Side-chain substitutions in a minibinder against Pyrobaculum aerophilum nucleoside diphosphate kinase

Our target was nucleoside diphosphate kinase from Pyrobaculum aerophilum: MPVEKTLLILKPDAVARGLVGEIISRFEKAGLKIVALKMVKASPEEIERFYPSSEEWLRSAGQKLLKAYQELGIDPRAKIGTDDPVEVGRIIKRSLVKYMTSGPIVVMVLKGNRAVEIVRKLVGPTSPHSAPPGTIRGDYSIDSPDLAAEEGRVVFNLVHASDSPSEAEREIRFWFREEEVLE

We began with this 92-residue minibinder: SKEEEERKEAREEVEDLIEELKEGIKALADVGSDEAWVVAYMAVDAIDDGKEVIEEDDNLGGDEEKGKFILKSYRKLIKWIKNLLKRAKKLQ

Modelled complex:
């Protein structure tokens, strides 16, 4: 019986910093098995289809920026051209897509008991500055903010990990053909 | 204690950097590029997280282990906010 599988992506910042081996080692030491792995330069179209762009996500991202603008006395219509949170969210997503296509990524499938939960714990919270020591994001994310700034790239959180078993199944099928996932 | 003094100094630096970030968000709004808006979005997150850590510090009491954790959080925030400010300046 196959145990649970999850998708992990090393984002362009992790690859550019040479952290691929360090990060993979953490998953293997935790007893997870790599059952698929490839390095790709993804197209913007692939990244847009990969990331769920629900209206709810777009609205939430846009509302966060709009709320700050309101508190700071910034007129979003004058500066962004819209006060519609979904439209603002689309602008934010467009730049995040540019980030994810700024260099090669490493995409892999990890297998193990409760792999989705275990991988998320090893990765740590999404915000690099709040991730505790001992997690991938806590240990590595802050050490390279100057390099990303010099290259004109947004400092991101190194990795993507599937949020749930159902998302893992979808994400694995997005990146890998069935025969490419080995056991 | 020495750690309490360091926490007070780090907190003051975070408070100052938050005010700089607010000015950075205003400047980024004038730039009007996709990257400028993403950096502003990240700056909003950093400000919110800074306010949360400051609130935890305000409610600390005498818990030494929590105080050490708060100090580490401030130091991470300082590095992160300085990076965002550097990015904001580069975009201007």
């Amino acid at each position: 019986m196959p145990v649970e599988k999850t998708l992990l992506i090393l984002k362009p910042d992790a690859v550019a910093r040479g952290l691929v081996g360090e990060i993979i080692s953490r998953f293997e030491k935790a007893g997870l098995k790599i059952v698929a792995l490839k390095m790709v330069k993804a197209s913007p179209e692939e990244i847009e289809r990969f990331y769920p762009s629900s209206e709810e996500w777009l609205r939430s991202a846009g509302q966060k920026l709009l709320k700050a603008y309101q508190e700071l006395g910034i007129d979003p219509r004058a500066k962004i051209g819209t006060d519609d949170p979904v439209e603002v969210g689309r602008i934010i997503k467009r730049s995040l897509v540019k980030y994810m296509t700024s260099g090669p990524i490493v995409v892999m499938v990890l297998k193990g008991n409760r792999a989705v939960e275990i991988v998320r714990k090893l990765v740590g919270p999404t915000s690099p500055h709040s991730a505790p020591p001992g997690t991938i994001r806590g240990d590595y994310s802050i050490d390279s903010p100057d390099l990303a700034a010099e290259e004109g790239r947004v400092v991101f959180n190194l990795v993507h990990a599937s949020d749930s078993p159902s998302e893992a199944e979808r994400e694995i099928r997005f990146w890998f053909r069935e025969e490419e996932v080995l056991e | 204690s020495k750690e309490e003094e360091e926490r007070k100094e780090a907190r003051e630096e975070v408070e100052d950097l938050i005010e700089e970030l607010k000015e950075g968000i205003k400047a980024l709004a004038d730039v009007g590029s996709d990257e400028a808006w993403v950096v502003a979005y990240m700056a909003v997150d950093a400000i919110d997280d800074g306010k949360e850590v400051i609130e935890e510090d305000d409610n600390l009491g005498g818990d030494e282990e929590k105080g050490k954790f708060i100090l580490k959080s401030y130091r991470k925030l300082i590095k992160w906010i300085k990076n965002l400010l550097k990015r904001a300046k580069k975009l201007q």

Let's start with the site. Binder helix 1 lay against target Y69, L72, I74 and K79. Helix 2 covered target I80, I91 and I92 and formed salt bridges with target K64 and R94. Helix 3 ran from target H129 across to P145 and G152. Every structure here, and every gain, loss or tie in binding, was a computational estimate rather than a measurement. Each variant was compared with the parent sequence, meaning the best binder up to that point.

1. Introducing K79R was predicted to leave binding intact. The binder's lysine had no lasting contact with the target, whereas arginine formed a salt bridge with target D143. Elsewhere, binder D34 gained contact with target S95, but binder V38, K76 and L77 lost packing, which may have offset the gains. We kept the parent sequence.

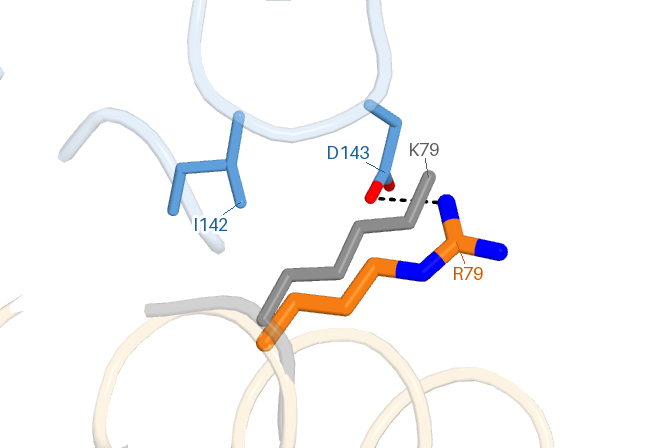
K79R beside target I142 and D143, with the old side chain in gray, the new one in orange and target residues in blue. Dashes in these pictures mark polar contacts in a single prediction; the text follows the consensus of the predictions, so the two can differ.

2. K72Y strengthened predicted binding. The lysine had no stable partner, but tyrosine hydrogen-bonded to the backbone of target A131 and rested against P132 and P133 in the same loop. Aromatic rings stack well on prolines, which probably explained the gain. This variant became the parent sequence.

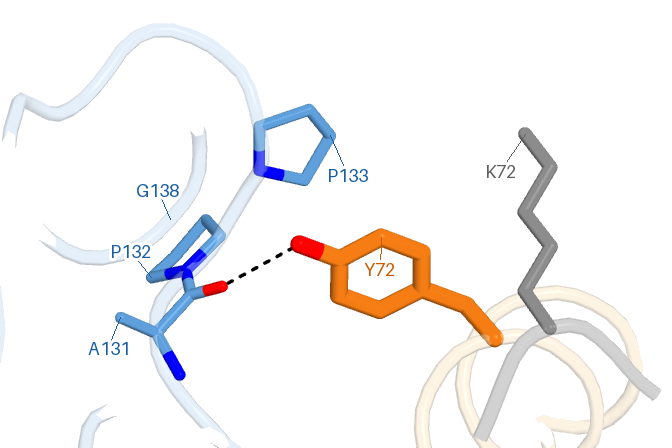
K72Y with target A131, P132, P133 and G138.

3. With L84W in place, the binder appeared to match the parent sequence in modelled binding. Neither leucine nor tryptophan engaged the target consistently, so the extra bulk apparently added no useful interface. Leucine stayed.

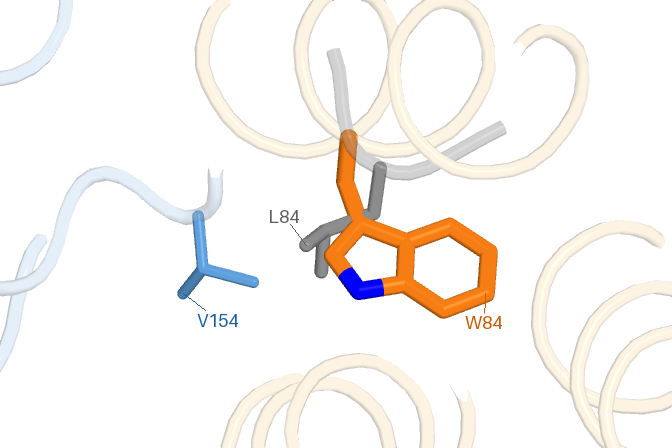
L84W with target V154.

4. Judged against the parent sequence, A29Q conferred greatly diminished predicted binding. Alanine had nestled among target Y69, I74 and K79; with glutamine, the binder could not be placed reliably. The likely reason was that a longer, polar side chain did not fit so tight a space. We retained alanine.

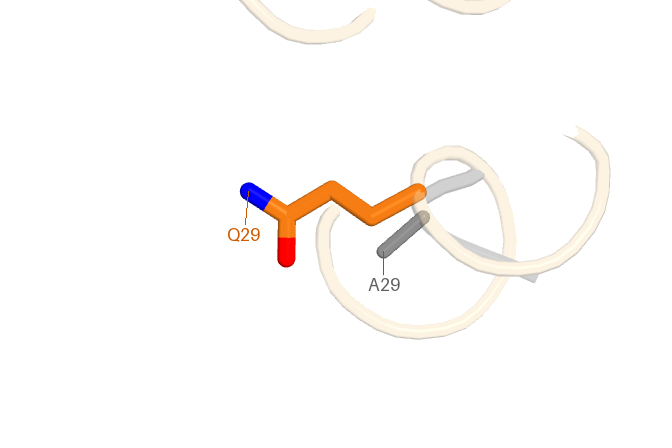
A29Q, with the old binder laid onto the new pose and no target residue near enough to draw.

5. Introducing D34F+V38M+K76D was predicted to lower binding. Binder D34 had paired with target R94, binder V38 had touched target S95 and V154, and binder K76 had engaged target H129, I142 and the G138 backbone. The binder now adopted a different pose, with F34 against target I142, D143, L147 and F156, and M38 against target R153. Binder D76 found no regular partner. Losing the polar anchors may have hurt, though no single substitution could be blamed. None was kept.

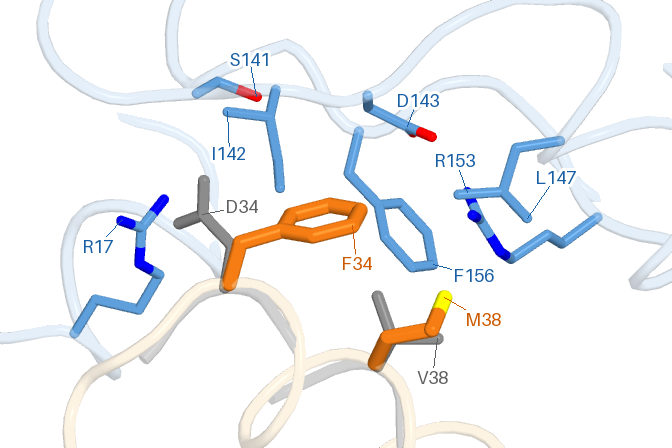
D34F+V38M, with the old binder laid onto the new pose, among target residues including I142, D143, L147, R153 and F156.

6. E35K left computed binding essentially unchanged. Glutamate had only grazed target G152, and lysine sat near the like charge of target K98. The pose shifted, bringing binder Y41 onto target G152, R153 and V154 while loosening contact with target H129. These effects perhaps cancelled, and the parent sequence stood.

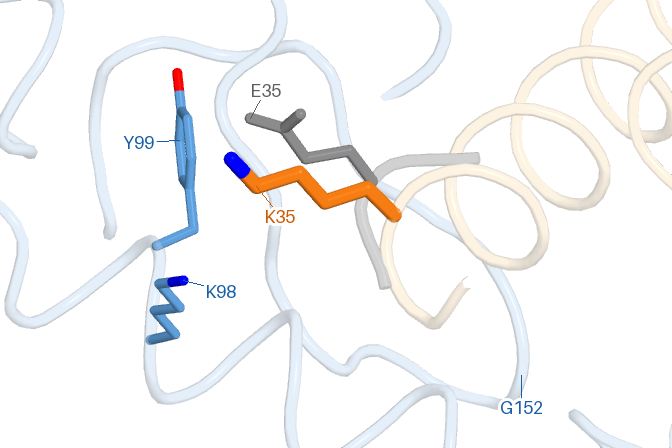
E35K with target K98, Y99 and G152.

7. With Y72W in place, the binder was predicted to match the parent sequence. Tryptophan gave up tyrosine's hydrogen bond to the target A131 backbone but lay against target A131, P133 and G138. That suggested an aromatic face mattered more here than that particular bond. We stayed with tyrosine.

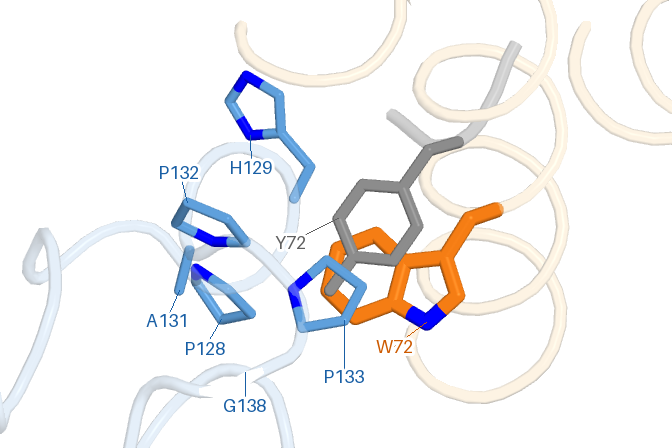
Y72W with target P128, H129, A131, P132, P133 and G138.

8. Judged against the parent sequence, D45N conferred improved predicted binding. On helix 2, a salt bridge with target K64 became a neutral hydrogen bond, and binder S73 gained a hydrogen bond to the target H129 backbone. Why might giving up a salt bridge help? Possibly because an amide costs less to strip of water than a carboxylate does. D45N joined K72Y in the parent sequence.

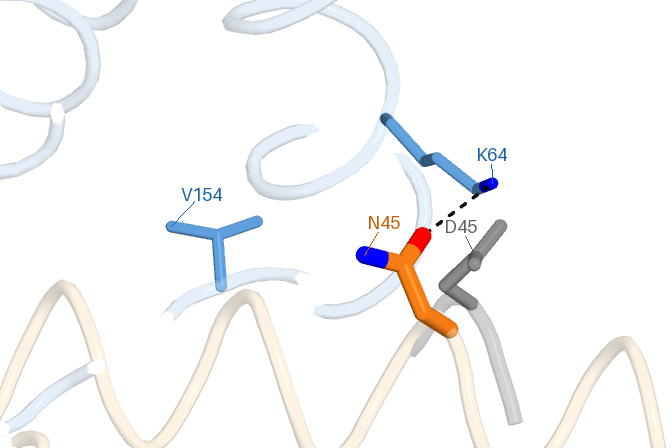
D45N with target K64 and V154.

9. Introducing M42T+N45S+N83K left modelled binding intact. Methionine had just brushed target F156, while threonine hydrogen-bonded to the backbone of target R153 and V154. Serine preserved the bond to target K64. Binder position 83 went from skimming target I142 and S144 to meeting target P145 and forming a salt bridge with target D146. The contacts did not explain why these additions brought no gain, and the set was not carried forward.

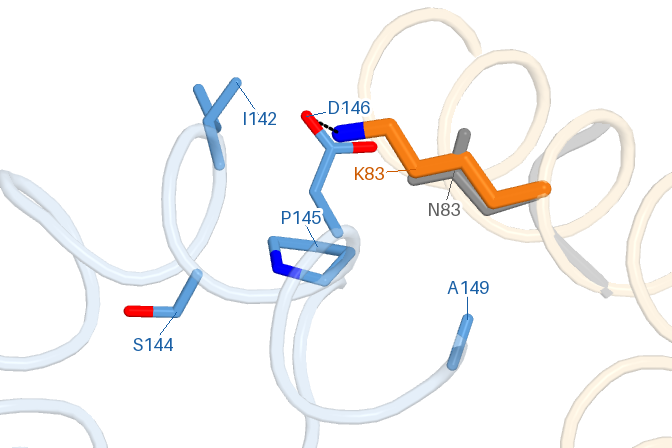
N83K with target I142, S144, P145, D146 and A149.

10. D30Q+W37F+V44E sharply weakened predicted binding, and no dependable pose emerged. In the parent sequence, D30 paired with target K79, W37 covered target I80 and I91, and V44 lay against target K64 and A68. Removing a salt bridge, shrinking a ring or placing a charge in a packed spot could each have contributed. We discarded the set.

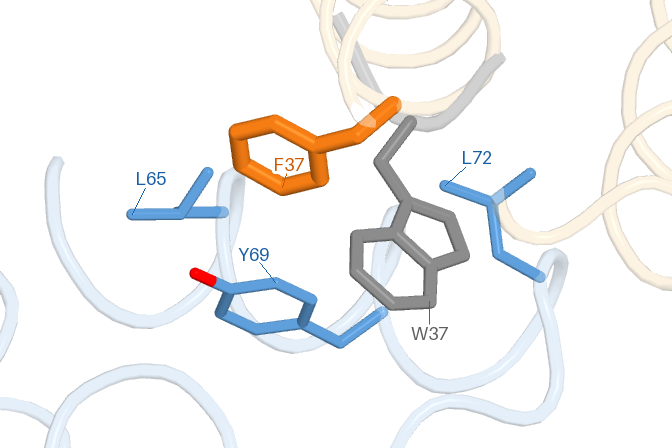
W37F, with the old binder laid onto the new pose, near target L65, Y69 and L72.

11. With Y72R in place, the binder appeared to underperform the parent sequence in computed binding. Arginine still reached target P133 but lost tyrosine's hydrogen bonds to the backbone of target A131 and G138. The pose shifted, and although binder D34 gained a salt bridge with target K98, binder F69 and S73 lost contacts with target S130 and H129, respectively. This loop again seemed to prefer a ring, and tyrosine remained.

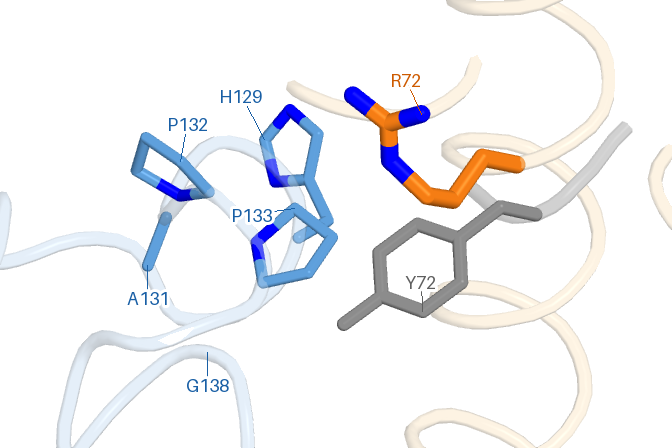
Y72R with target H129, A131, P132, P133 and G138.

12. Judged against the parent sequence, N45V+W80L+R87S conferred much poorer predicted binding, with no trustworthy placement on the target. Valine's side chain could not reproduce asparagine's hydrogen bond to target K64, and leucine offered less surface than the tryptophan that had touched target P128. Binder R87 had lacked a consistent contact in this parent sequence. The effects could not be separated, and all three were dropped.

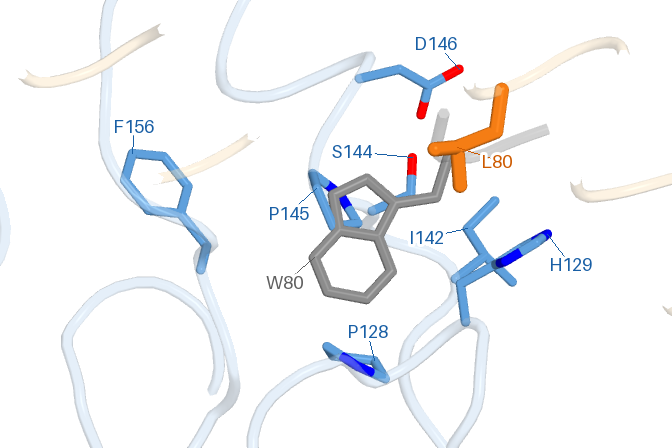
W80L among target residues including P128, H129, I142 and F156.

13. Introducing A29Q, now alongside K72Y+D45N, was predicted to lower binding severely. Alanine's close fit against target Y69, I74 and K79 again gave way to an uncertain pose. The improvement on helix 2 apparently could not make up for crowding on helix 1, so alanine stayed.

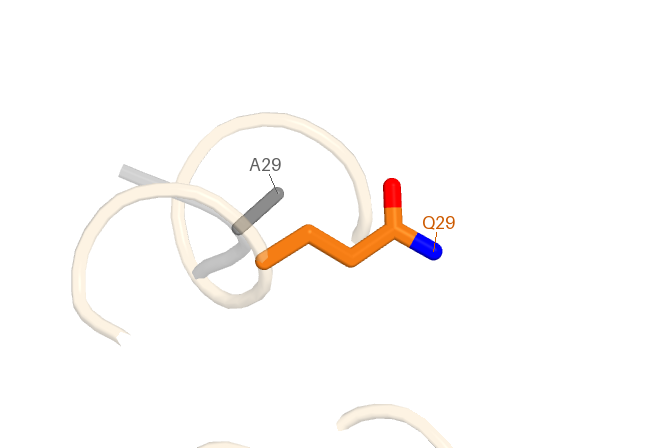
A29Q, with the old binder overlaid on the new pose and no target residue close enough to show.

14. K79R, made in this same parent sequence, left predicted binding about the same. Lysine had made only glancing contact with target I142, whereas arginine leaned on target D143 and hydrogen-bonded to its backbone. Binder W37 and V38 gained packing, but binder Y72 lost its bond to target G138, perhaps an even trade. Lysine was retained.

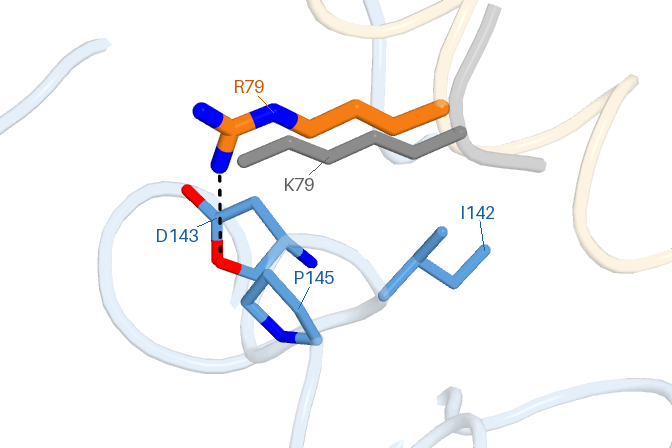
K79R with target I142, D143 and P145.

15. With W37I+W80Y+N83A in place, the binder was predicted to outbind the parent sequence slightly. Isoleucine kept tryptophan's contacts with target I80 and I91. Binder position 80 moved from target P128 to I142 and V155, and position 83 traded faint contact with target I142 and S144 for packing against P145. A better nonpolar fit may have helped, but the credit belonged to the set as a whole, which we kept.

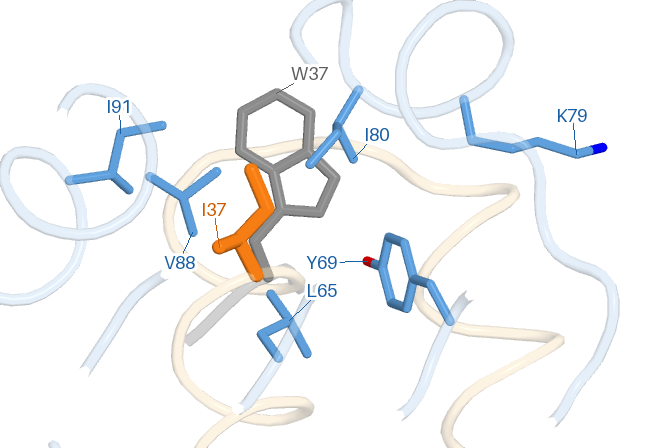
W37I with target L65, Y69, K79, I80, V88 and I91.

The best design overall thus carried W37I+D45N+K72Y+W80Y+N83A. It was predicted to bind far better than the starting binder, with moderate confidence in its modelled interface.

Here is its sequence: SKEEEERKEAREEVEDLIEELKEGIKALADVGSDEAIVVAYMAVNAIDDGKEVIEEDDNLGGDEEKGKFILYSYRKLIKYIKALLKRAKKLQ

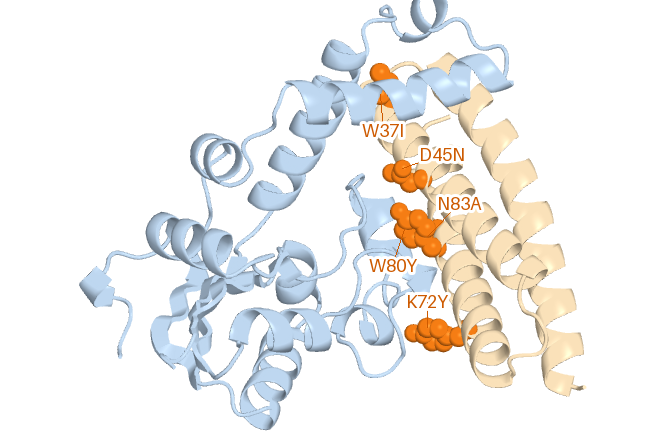
The whole final complex, with the target in pale blue, the binder in pale orange and side chains that differ from the start as orange spheres.

So what did this target want from a binder? The clearest predictions favored a small alanine at binder position 29, against target Y69, I74 and K79; an aromatic ring at 72, on the target loop around P133; and a neutral hydrogen-bonding side chain at 45, facing target K64. With less certainty, since they changed together, they favored isoleucine at 37, tyrosine at 80 and alanine at 83 on the target's nonpolar patches. The best model also retained packing through binder I25, Y41 and V44, salt bridges from binder D30 and D34 to target K79 and R94, and a hydrogen bond from binder K76 to the target G138 backbone.

The predictions disfavored glutamine at 29, arginine at 72, and the combinations that removed polar anchors at 30, 34, 45 or 76. Variants that added salt bridges to target D143 or D146 only broke even, so fit appeared to count for more than extra charge pairs.